# Tuning a minibinder against a bacterial epimerase/dehydratase

The target is a bacterial NAD-dependent epimerase/dehydratase domain-containing protein.

Target sequence: MEEEVLCDVELPVTSLRLPATYGPGDAQHRLYEYVRPMDDARPAVLIDERFAGWRWARGYVEDVAAAIALAAADERASGRVYNVAQREAYSETQWARMIANAHGWQGELLPVPPAMLPGSLRSDLDERQEYVVSSELIRDELGYEERVSLTEGLRRTIEWERANPPQGAEPDYEAQDRALAQLRDS

Starting binder: SSDFFDKLLKLLDELLEEIEDDDDDDDEETELRLVAVDDDDDDDDDEKSVKITFKAPKGVMSEEDVKELLKRVKKEIEKLQKKEKKKKKKRQ

Predicted complex (target, then binder):
């Protein structure tokens, strides 16, 4: 006789939809493009205007890992679909400002057309959409809450990027200065 | 239970090794499944099995992001296991 559980009932799947993560250990170094010019005291940081208003669900990597572990360990999660994210989905400009606030940098965030960006700052995004989801279900059902505040998570990530800069990621500030001059003359 | 956590941790170790041997190169979605099955002929309250999937938005998580996340999930499960052992010792 085969195991009766296997014959009669397929085990329910717990599904988690994950946010864009941030935190120490980010192999893509997604905060470095903000941290480096802020450390260099640049007066402005250029942002691709196509993404400036683009909102994304985000989560600190340790808290996202804790949400997954919580759902794995709690029988109430059986058969459920959860989103994991901070309550607020910030635009890229809002996100950059929060990074600046955690860093202490008070310069200007300037959305610019991609044609004005140096090649090193351009992103190849032609199919991306905003990603805004509610995480209230996992919070209500499993008691999920972040343990690391946004400001503290950003501070830890900034410190990590300083200690672990990506290889070969030297910014071209001359090209950026030319772009800034074009913006102010237009 | 503690036995369930041990099986889940072993499954996570196997998944991490599977990703390192990865032949999945141009998949636009990241979907991972954890399947832990505990064969038990009792109808008690212990959690016996779990199936979990994680899905990330297109282009948000690289293979290395997934590896880093799973290592952190392992640590979180170890914390839960430790808390459960403490609870059982206090009740005894």
């Amino acid at each position: 006789m085969e195991e009766e559980v296997l014959c009669d009932v397929e085990l329910p799947v717990t599904s988690l939809r994950l946010p864009a993560t941030y935190g120490p250990g980010d192999a893509q170094h997604r905060l470095y493009e903000y941290v480096r010019p802020m450390d260099d005291a640049r007066p402005a940081v250029l942002i691709d205007e196509r993404f400036a208003g683009w909102r994304w669900a985000r989560g600190y990597v340790e808290d996202v890992a804790a949400a997954i572990a919580l759902a794995a360990a709690d029988e109430r999660a059986s058969g459920r679909v959860y989103n994991v994210a901070q309550r607020e989905a910030y635009s890229e400009t809002q996100w950059a400002r929060m990074i600046a606030n955690a860093h202490g940098w008070q310069g200007e965030l300037l959305p610019v057309p991609p044609a004005m960006l140096p090649g090193s700052l351009r992103s190849d995004l032609d199919e991306r959409q905003e990603y805004v989801v509610s995480s209230e279900l996992i919070r209500d059902e499993l008691g999920y809450e972040e343990r690391v505040s946004l400001t503290e998570g950003l501070r830890r990530t900034i410190e990590w990027e300083r200690a672990n800069p990506p290889q070969g990621a030297e910014p071209d500030y001359e090209a950026q200065d030319r772009a800034l001059a074009q913006l102010r003359d237009s | 239970s503690s036995d369930f956590f041990d099986k889940l941790l072993k499954l996570l170790d196997e998944l991490l090794e599977e990703i390192e041997d990865d032949d999945d190169d141009d998949d636009e979605e990241t979907e991972l499944r954890l399947v832990a099955v505990d064969d038990d002929d009792d109808d008690d309250d212990d959690e016996k099995s779990v199936k979990i999937t994680f899905k990330a938005p297109k282009g948000v998580m690289s293979e290395e992001d997934v590896k880093e996340l799973l290592k952190r999930v392992k640590k979180e499960i170890e914390k839960l296991q430790k808390k459960e052992k403490k609870k059982k010792k206090k009740r005894q």

All structures and binding effects here are computed, not measured.

## Val37 to Ala, Phe54 to Met, Lys58 to Arg, Val73 to Trp

In the binder, strand residue Phe54 rests on target Leu18 and Ile68, and helical Val73 on target Ala65 and Ile68. In the loops, Lys58 grazes target Glu127 and Val37 has no lasting contact.

When these mutations are applied, binding is predicted to weaken sharply. Met54 loses target Ile68, while Trp73 lies against target Ile68 and Ala69. Tryptophan may be too bulky between the helices, and the starting design remains the parent.

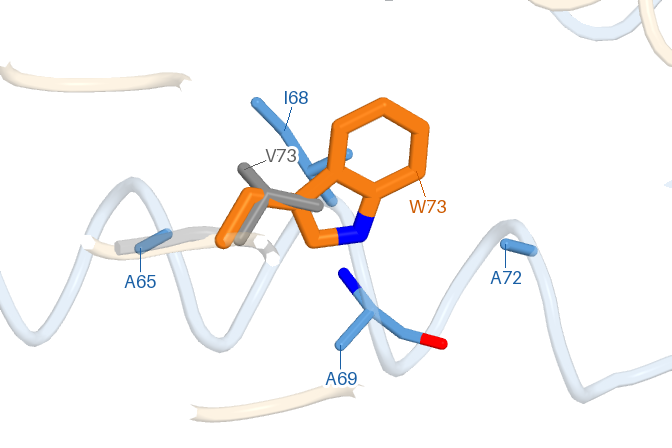
Val73 to Trp near target Ala65, Ile68 and Ala69, with the old side chain gray, the new one orange and the target blue. Throughout, dashed lines are the polar contacts of just the one model drawn; the description keeps to bonds found in a majority of the models.

## Ile52 to Thr, Lys55 to Leu, Glu68 to Arg, Arg72 to Asn

Binder Ile52 touches target Ala72, Lys55 pairs with the target's strand, and Glu68 meets target Gly25. Arg72 contacts target Pro24 and Val61 and forms a salt bridge with Glu62.

Swapping these in should leave affinity about equal, so the parent stays. Thr52 and Asn72 barely reach the target, but Arg68 hydrogen-bonds to target Thr21, Gly23 and Pro24, perhaps compensating. Leu55 preserves the pairing, which uses only backbone atoms.

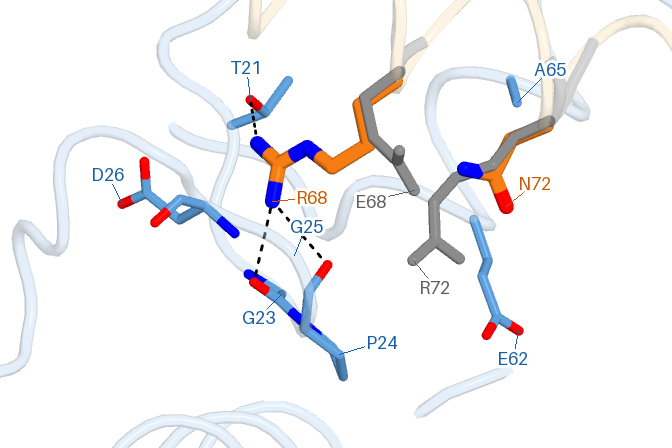
Glu68 to Arg and Arg72 to Asn near target Thr21, Pro24 and Glu62.

## Asp46 to Glu, Lys51 to Leu, Met61 to Asp, Val73 to Ala

Binder Lys51 lies on target Val13 and pairs with Thr14. Met61 touches target Leu18, Val73 meets the target's helix, and Asp46 is free.

In simulations, this mutant binds about as favorably as the parent, which is kept. Leu51 adds a backbone bond to target Pro12, and Asp61 engages target Thr21 and Arg30. These gains may balance Ala73's reduced packing and Glu46's approach to the like-charged target Glu75.

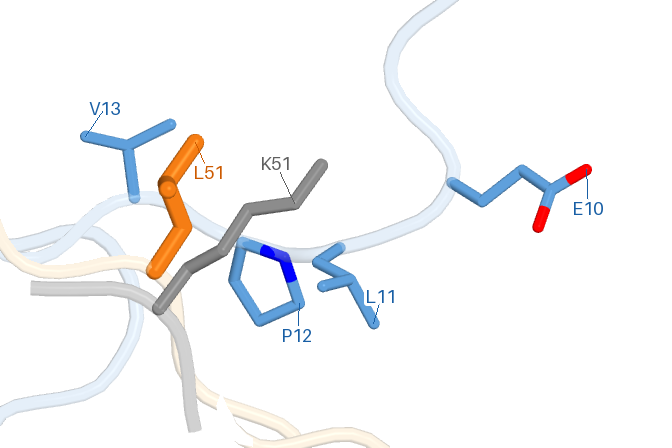
Lys51 to Leu beside target Pro12 and Val13.

## Phe54 to Val, Met61 to Phe, Glu64 to Pro, Ile77 to Leu

Binder Phe54 and Met61 share target Leu18. In the binder's second helix, Glu64 touches target Ala27 and Ile77 touches target Ala69.

The predicted verdict is little change, and the parent stands. Each replacement keeps those partners, and Phe61 adds target Thr21. Position 54 apparently manages without an aromatic ring.

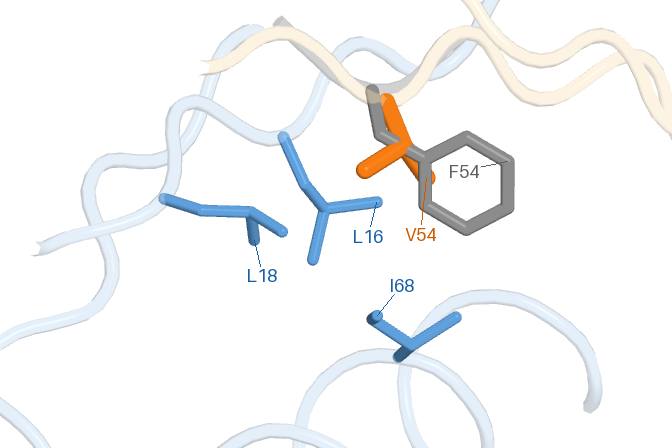
Phe54 to Val among target Leu16, Leu18 and Ile68.

## Phe4 to Leu, Leu8 to Met, Lys55 to Phe, Pro57 to Glu

From the binder's first helix, Phe4 and Leu8 brush target Ala72. Lys55 pairs with target Leu16 and Leu18, while Pro57 lies against target Trp56 and Tyr131.

Modeling suggests that affinity roughly holds, so nothing carries forward. Met8 settles on target Ala72 as Leu4 loses contact. Phe55 and Glu57 both engage target Arg17, but Glu57 gives up target Trp56, possibly an even trade.

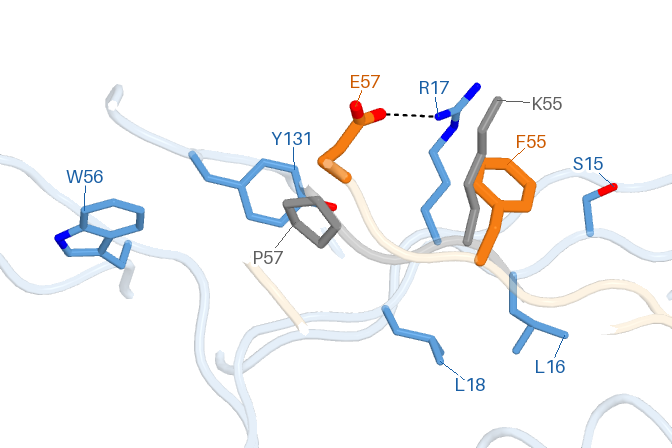
Lys55 to Phe and Pro57 to Glu near target Arg17, Trp56 and Tyr131.

## Thr53 to Val, Phe54 to Met, Lys55 to Arg, Val60 to Phe

Binder residues 53 to 55 run along the target's strand, with Thr53 hydrogen-bonded to target Ser15 and Phe54 on target Leu18 and Ile68. Loop residue Val60 touches target Ala20 and Trp56.

With these mutations, binding is predicted to strengthen, and this mutant becomes the parent. Phe60 extends to target Pro19 and Tyr131, Val53 adds target Val13, Met54 adds target Leu16, and Arg55 takes over the bond to target Ser15. Broader nonpolar packing probably helps, though no mutation is isolated. Met54's presence here also points toward Trp73 as the first mutant's problem.

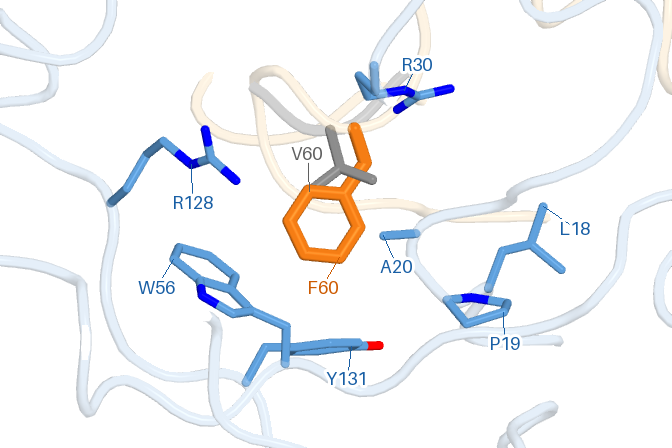
Val60 to Phe among target Pro19, Ala20, Trp56 and Tyr131.

## Glu28 to Asp, Met61 to Leu, Val66 to Tyr, Arg72 to Tyr

Binder Glu28 and Val66 have no steady partners, Met61 now only skims target Leu18 and Gln28, and Arg72 bridges to target Glu62.

Swapping these in should give a comparable binder, leaving the parent in place. Leu61 sits on target Leu18, which Tyr66 just reaches. Tyr72 loses the salt bridge but still bonds to target Pro24 and covers Val61, so the charge seems dispensable.

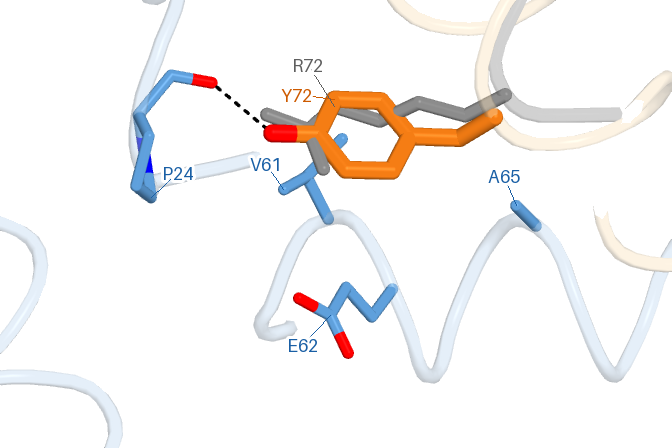
Arg72 to Tyr beside target Pro24, Val61 and Glu62.

## Ser49 to Asn, Pro57 to Met, Asp65 to Thr, Leu80 to Met

Binder Ser49, Pro57 and Leu80 touch target Leu11, Tyr131 and Ala69, respectively. Asp65 bonds to target Ala27, Gln28 and Arg30, but sits near the like-charged Asp26.

Simulated binding is about as favorable as the parent's, and the mutant is set aside. Thr65 sheds both the bonds and the repulsion, which may partly cancel. Met57 adds target Gln129 and Met80 adds target Ala73.

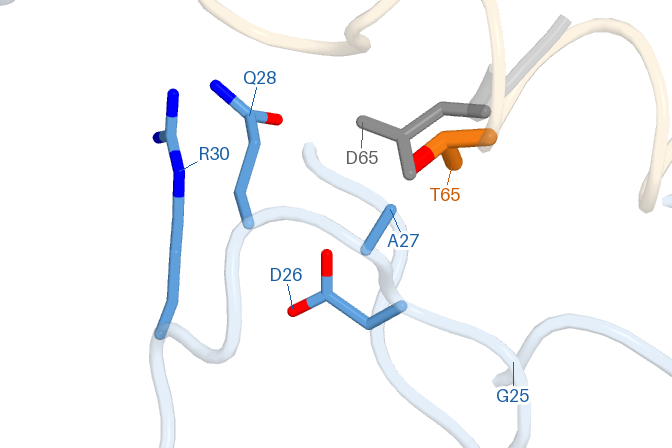
Asp65 to Thr beside target Asp26, Gln28 and Arg30.

## Ile52 to Val, Gly59 to Ser, Met61 to Leu, Glu78 to Arg

Binder Ile52 contacts target Leu16 and Ala72. Gly59 skims target Gln28 and Arg30, Met61 skims target Leu18 and Gln28, and Glu78 has no steady partner.

The computed call is a gain, making this the new parent. Val52 keeps both contacts, Leu61 rests on target Leu18, and Arg78 remains free. Ser59 hydrogen-bonds to target Gln28 and Glu127. Since Leu61 appeared earlier without a net benefit, loop anchoring by Ser59 is a plausible but unproven cause.

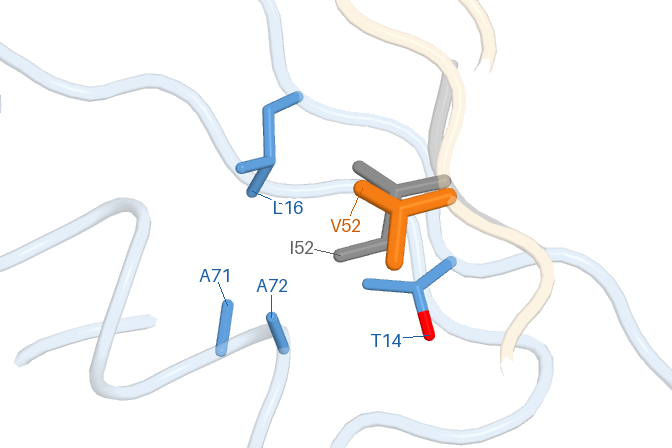
Ile52 to Val near target Leu16 and Ala72.

## Lys51 to Ala, Val52 to Ile, Met54 to Phe, Arg55 to Gln

All four lie in the binder's pairing strand. Lys51 touches target Val13, Val52 target Leu16 and Ala72, and Met54 target Leu16, Leu18 and Ile68. Arg55 contributes backbone bonds.

Modeling suggests a loss of affinity, so the parent stays. Pairing survives and Ala51 adds target Leu11, but Ile52 loses target Leu16, and binder Phe4 and Leu8 leave the target. Restoring the bulkier Ile52 and Phe54 may subtly disturb the fit.

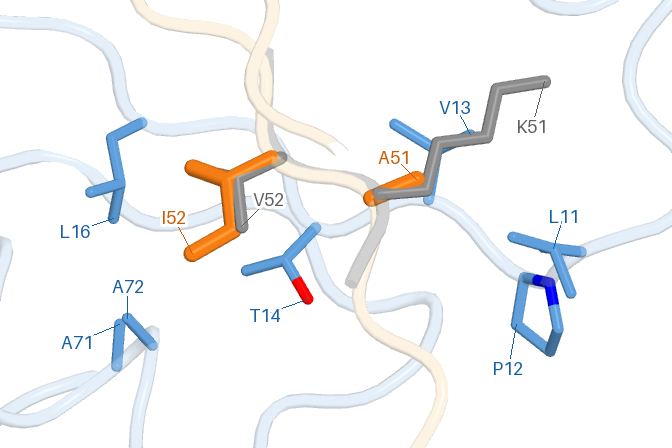
Lys51 to Ala and Val52 to Ile near target Leu11, Val13, Leu16 and Ala72.

## Lys51 to Val, Leu61 to Lys, Glu64 to Gln, Glu68 to Leu

Binder Lys51, Leu61 and Glu68 rest on target Val13, Leu18 and Gly25, respectively, while Glu64 grazes target Ala27.

Once these are applied, predicted binding weakens greatly, and the parent is retained. Val51, Gln64 and Leu68 keep or extend their contacts, but Lys61 abandons target Leu18. Aspartate was tolerated here and paired with target Arg30, so lysine's positive charge may be the trouble.

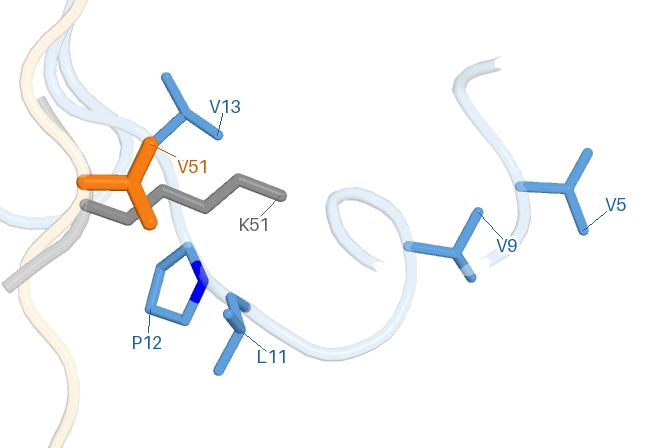
Lys51 to Val near target Leu11 and Val13.

## Arg33 to Phe, Val53 to Leu, Arg72 to Trp, Ile77 to Glu

Binder Arg33 brushes target Val5, Val53 touches target Val13, and Ile77 covers target Ala69. Arg72 bonds to target Pro24 and Glu62.

Swapping these in should give a much weaker binder, so none is kept. Phe33 moves to target Glu2, Leu53 shifts to target Leu6 and Ser15, and Trp72 loses both polar bonds. Glu77 barely meets target Ala69, and its charge probably suits that nonpolar spot poorly.

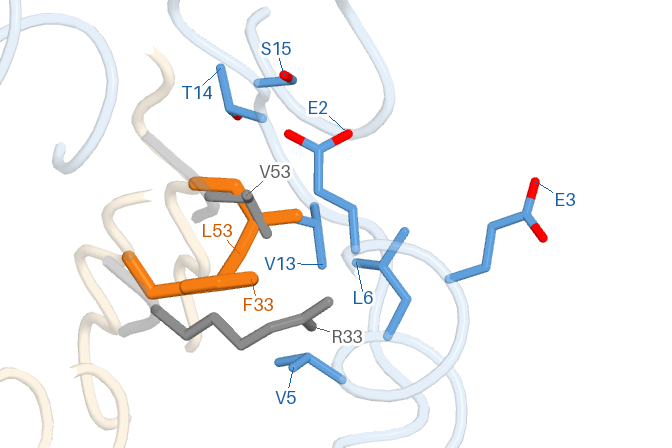
Val53 to Leu and Arg33 to Phe near target Glu2, Leu6, Val13 and Ser15.

## Leu8 to Arg, Ser59 to Leu, Leu61 to Gly, Arg72 to His

Binder Leu8 touches target Ala72, Ser59 bonds to target Gln28 and Glu127, Leu61 covers target Leu18, and Arg72 holds target Pro24 and Glu62.

In simulations, this mutant binds far less favorably than the parent, which continues. Arg8 bonds to target Ala72, but His72 retains only packing. Leu59 trades its hydrogen bonds for contact with target Trp56, Glu127 and Arg128, while Gly61 leaves target Leu18. Together, these two may loosen the binder's loop.

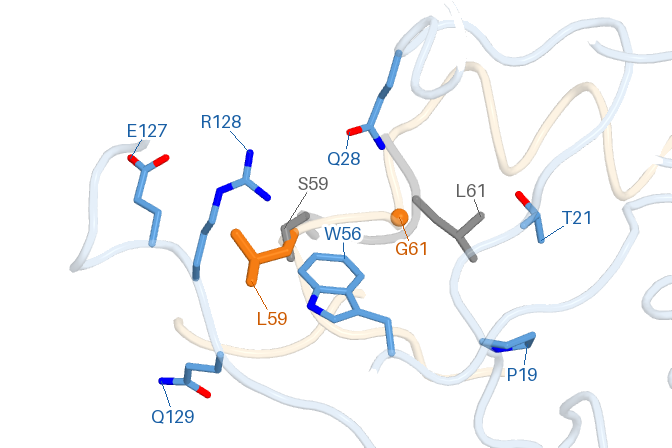
Ser59 to Leu and Leu61 to Gly near target Gln28, Trp56 and Glu127.

## Phe5 to Tyr, Glu28 to Asp, Ala56 to Val, Ile77 to Ser

Binder Phe5 grazes target Ala73, Ala56 touches target Leu18, Ile77 touches target Ala69, and Glu28 is free.

The prediction is essentially no change, and the parent stays. Tyr5 settles on target Ala73 and Val56 keeps target Leu18. Ser77 barely reaches target Ala69, suggesting that this packing is expendable. Binder Ser59 loses target Gln28 and Leu61 loses target Leu18, so neither contact seems essential alone.

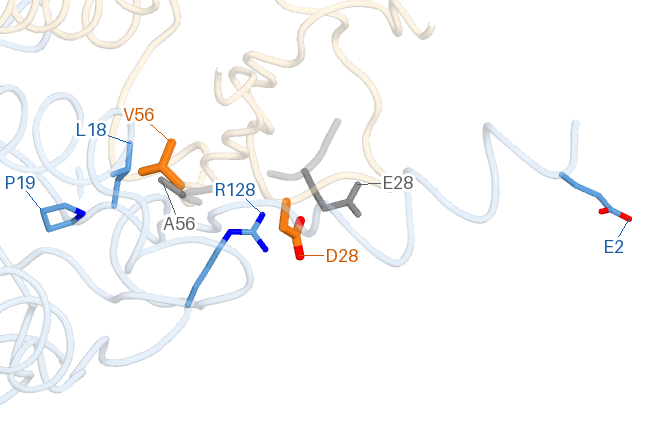
Ala56 to Val and Glu28 to Asp, with target Glu2, Leu18 and Pro19.

## Lys48 to Asn, Glu64 to Phe, Leu69 to Phe, Glu76 to Val

Binder Lys48 and Glu76 form salt bridges with target Glu75 and Arg147, respectively. Leu69 nestles against target Val64, Ala65 and Ile68, and Glu64 grazes target Ala27.

Modeling suggests a large loss of affinity, and the mutant is dropped. Both salt bridges vanish. Phe64 rests on target Ala27, and Phe69 adds target Leu18 and Val61, yet binder Glu68 and Ile77 lose contact. Crowding between the helices may compound the lost charge pairs.

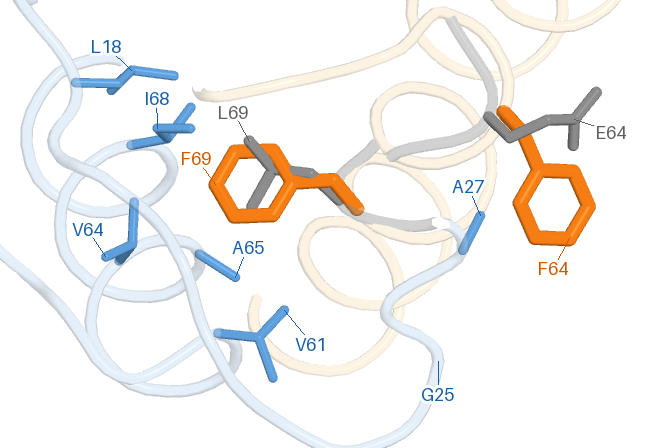
Leu69 to Phe and Glu64 to Phe near target Ala27, Val61, Val64 and Ile68.

## What this target wants from a binder

The best design is predicted to bind far better than the start, with a confidently modeled interface. It carries Ile52 to Val, Thr53 to Val, Phe54 to Met, Lys55 to Arg, Gly59 to Ser, Val60 to Phe, Met61 to Leu and Glu78 to Arg.

Final binder: SSDFFDKLLKLLDELLEEIEDDDDDDDEETELRLVAVDDDDDDDDDEKSVKVVMRAPKSFLSEEDVKELLKRVKKEIRKLQKKEKKKKKKRQ

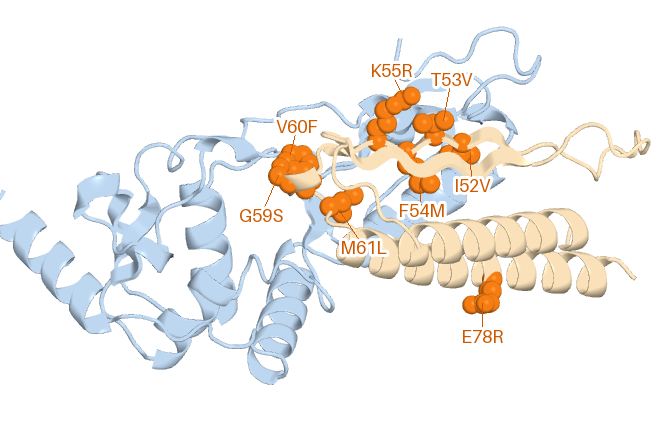
The final complex, with the target pale blue, the binder pale orange and side chains that differ from the start as orange spheres.

The predictions favor a binder strand at positions 51 to 55, paired with target Thr14, Leu16 and Leu18, with valines at 52 and 53 and a flexible nonpolar residue at 54. In the following loop, they favor a small hydrogen-bonding residue at 59, an aromatic at 60 against target Pro19, Ala20 and Tyr131, and leucine at 61.

On the binder's helix, modest nonpolar side chains at 69 and 73 suit the surface around target Ala65 and Ile68. Binder Lys48 and Glu76 supply salt bridges worth keeping, while Asp65 and Arg72 appear replaceable.

The predictions discourage large aromatics at binder positions 69 and 73, lysine or glycine at 61, and glutamate at 77. Each appears only alongside other mutations, so these cautions remain inferences.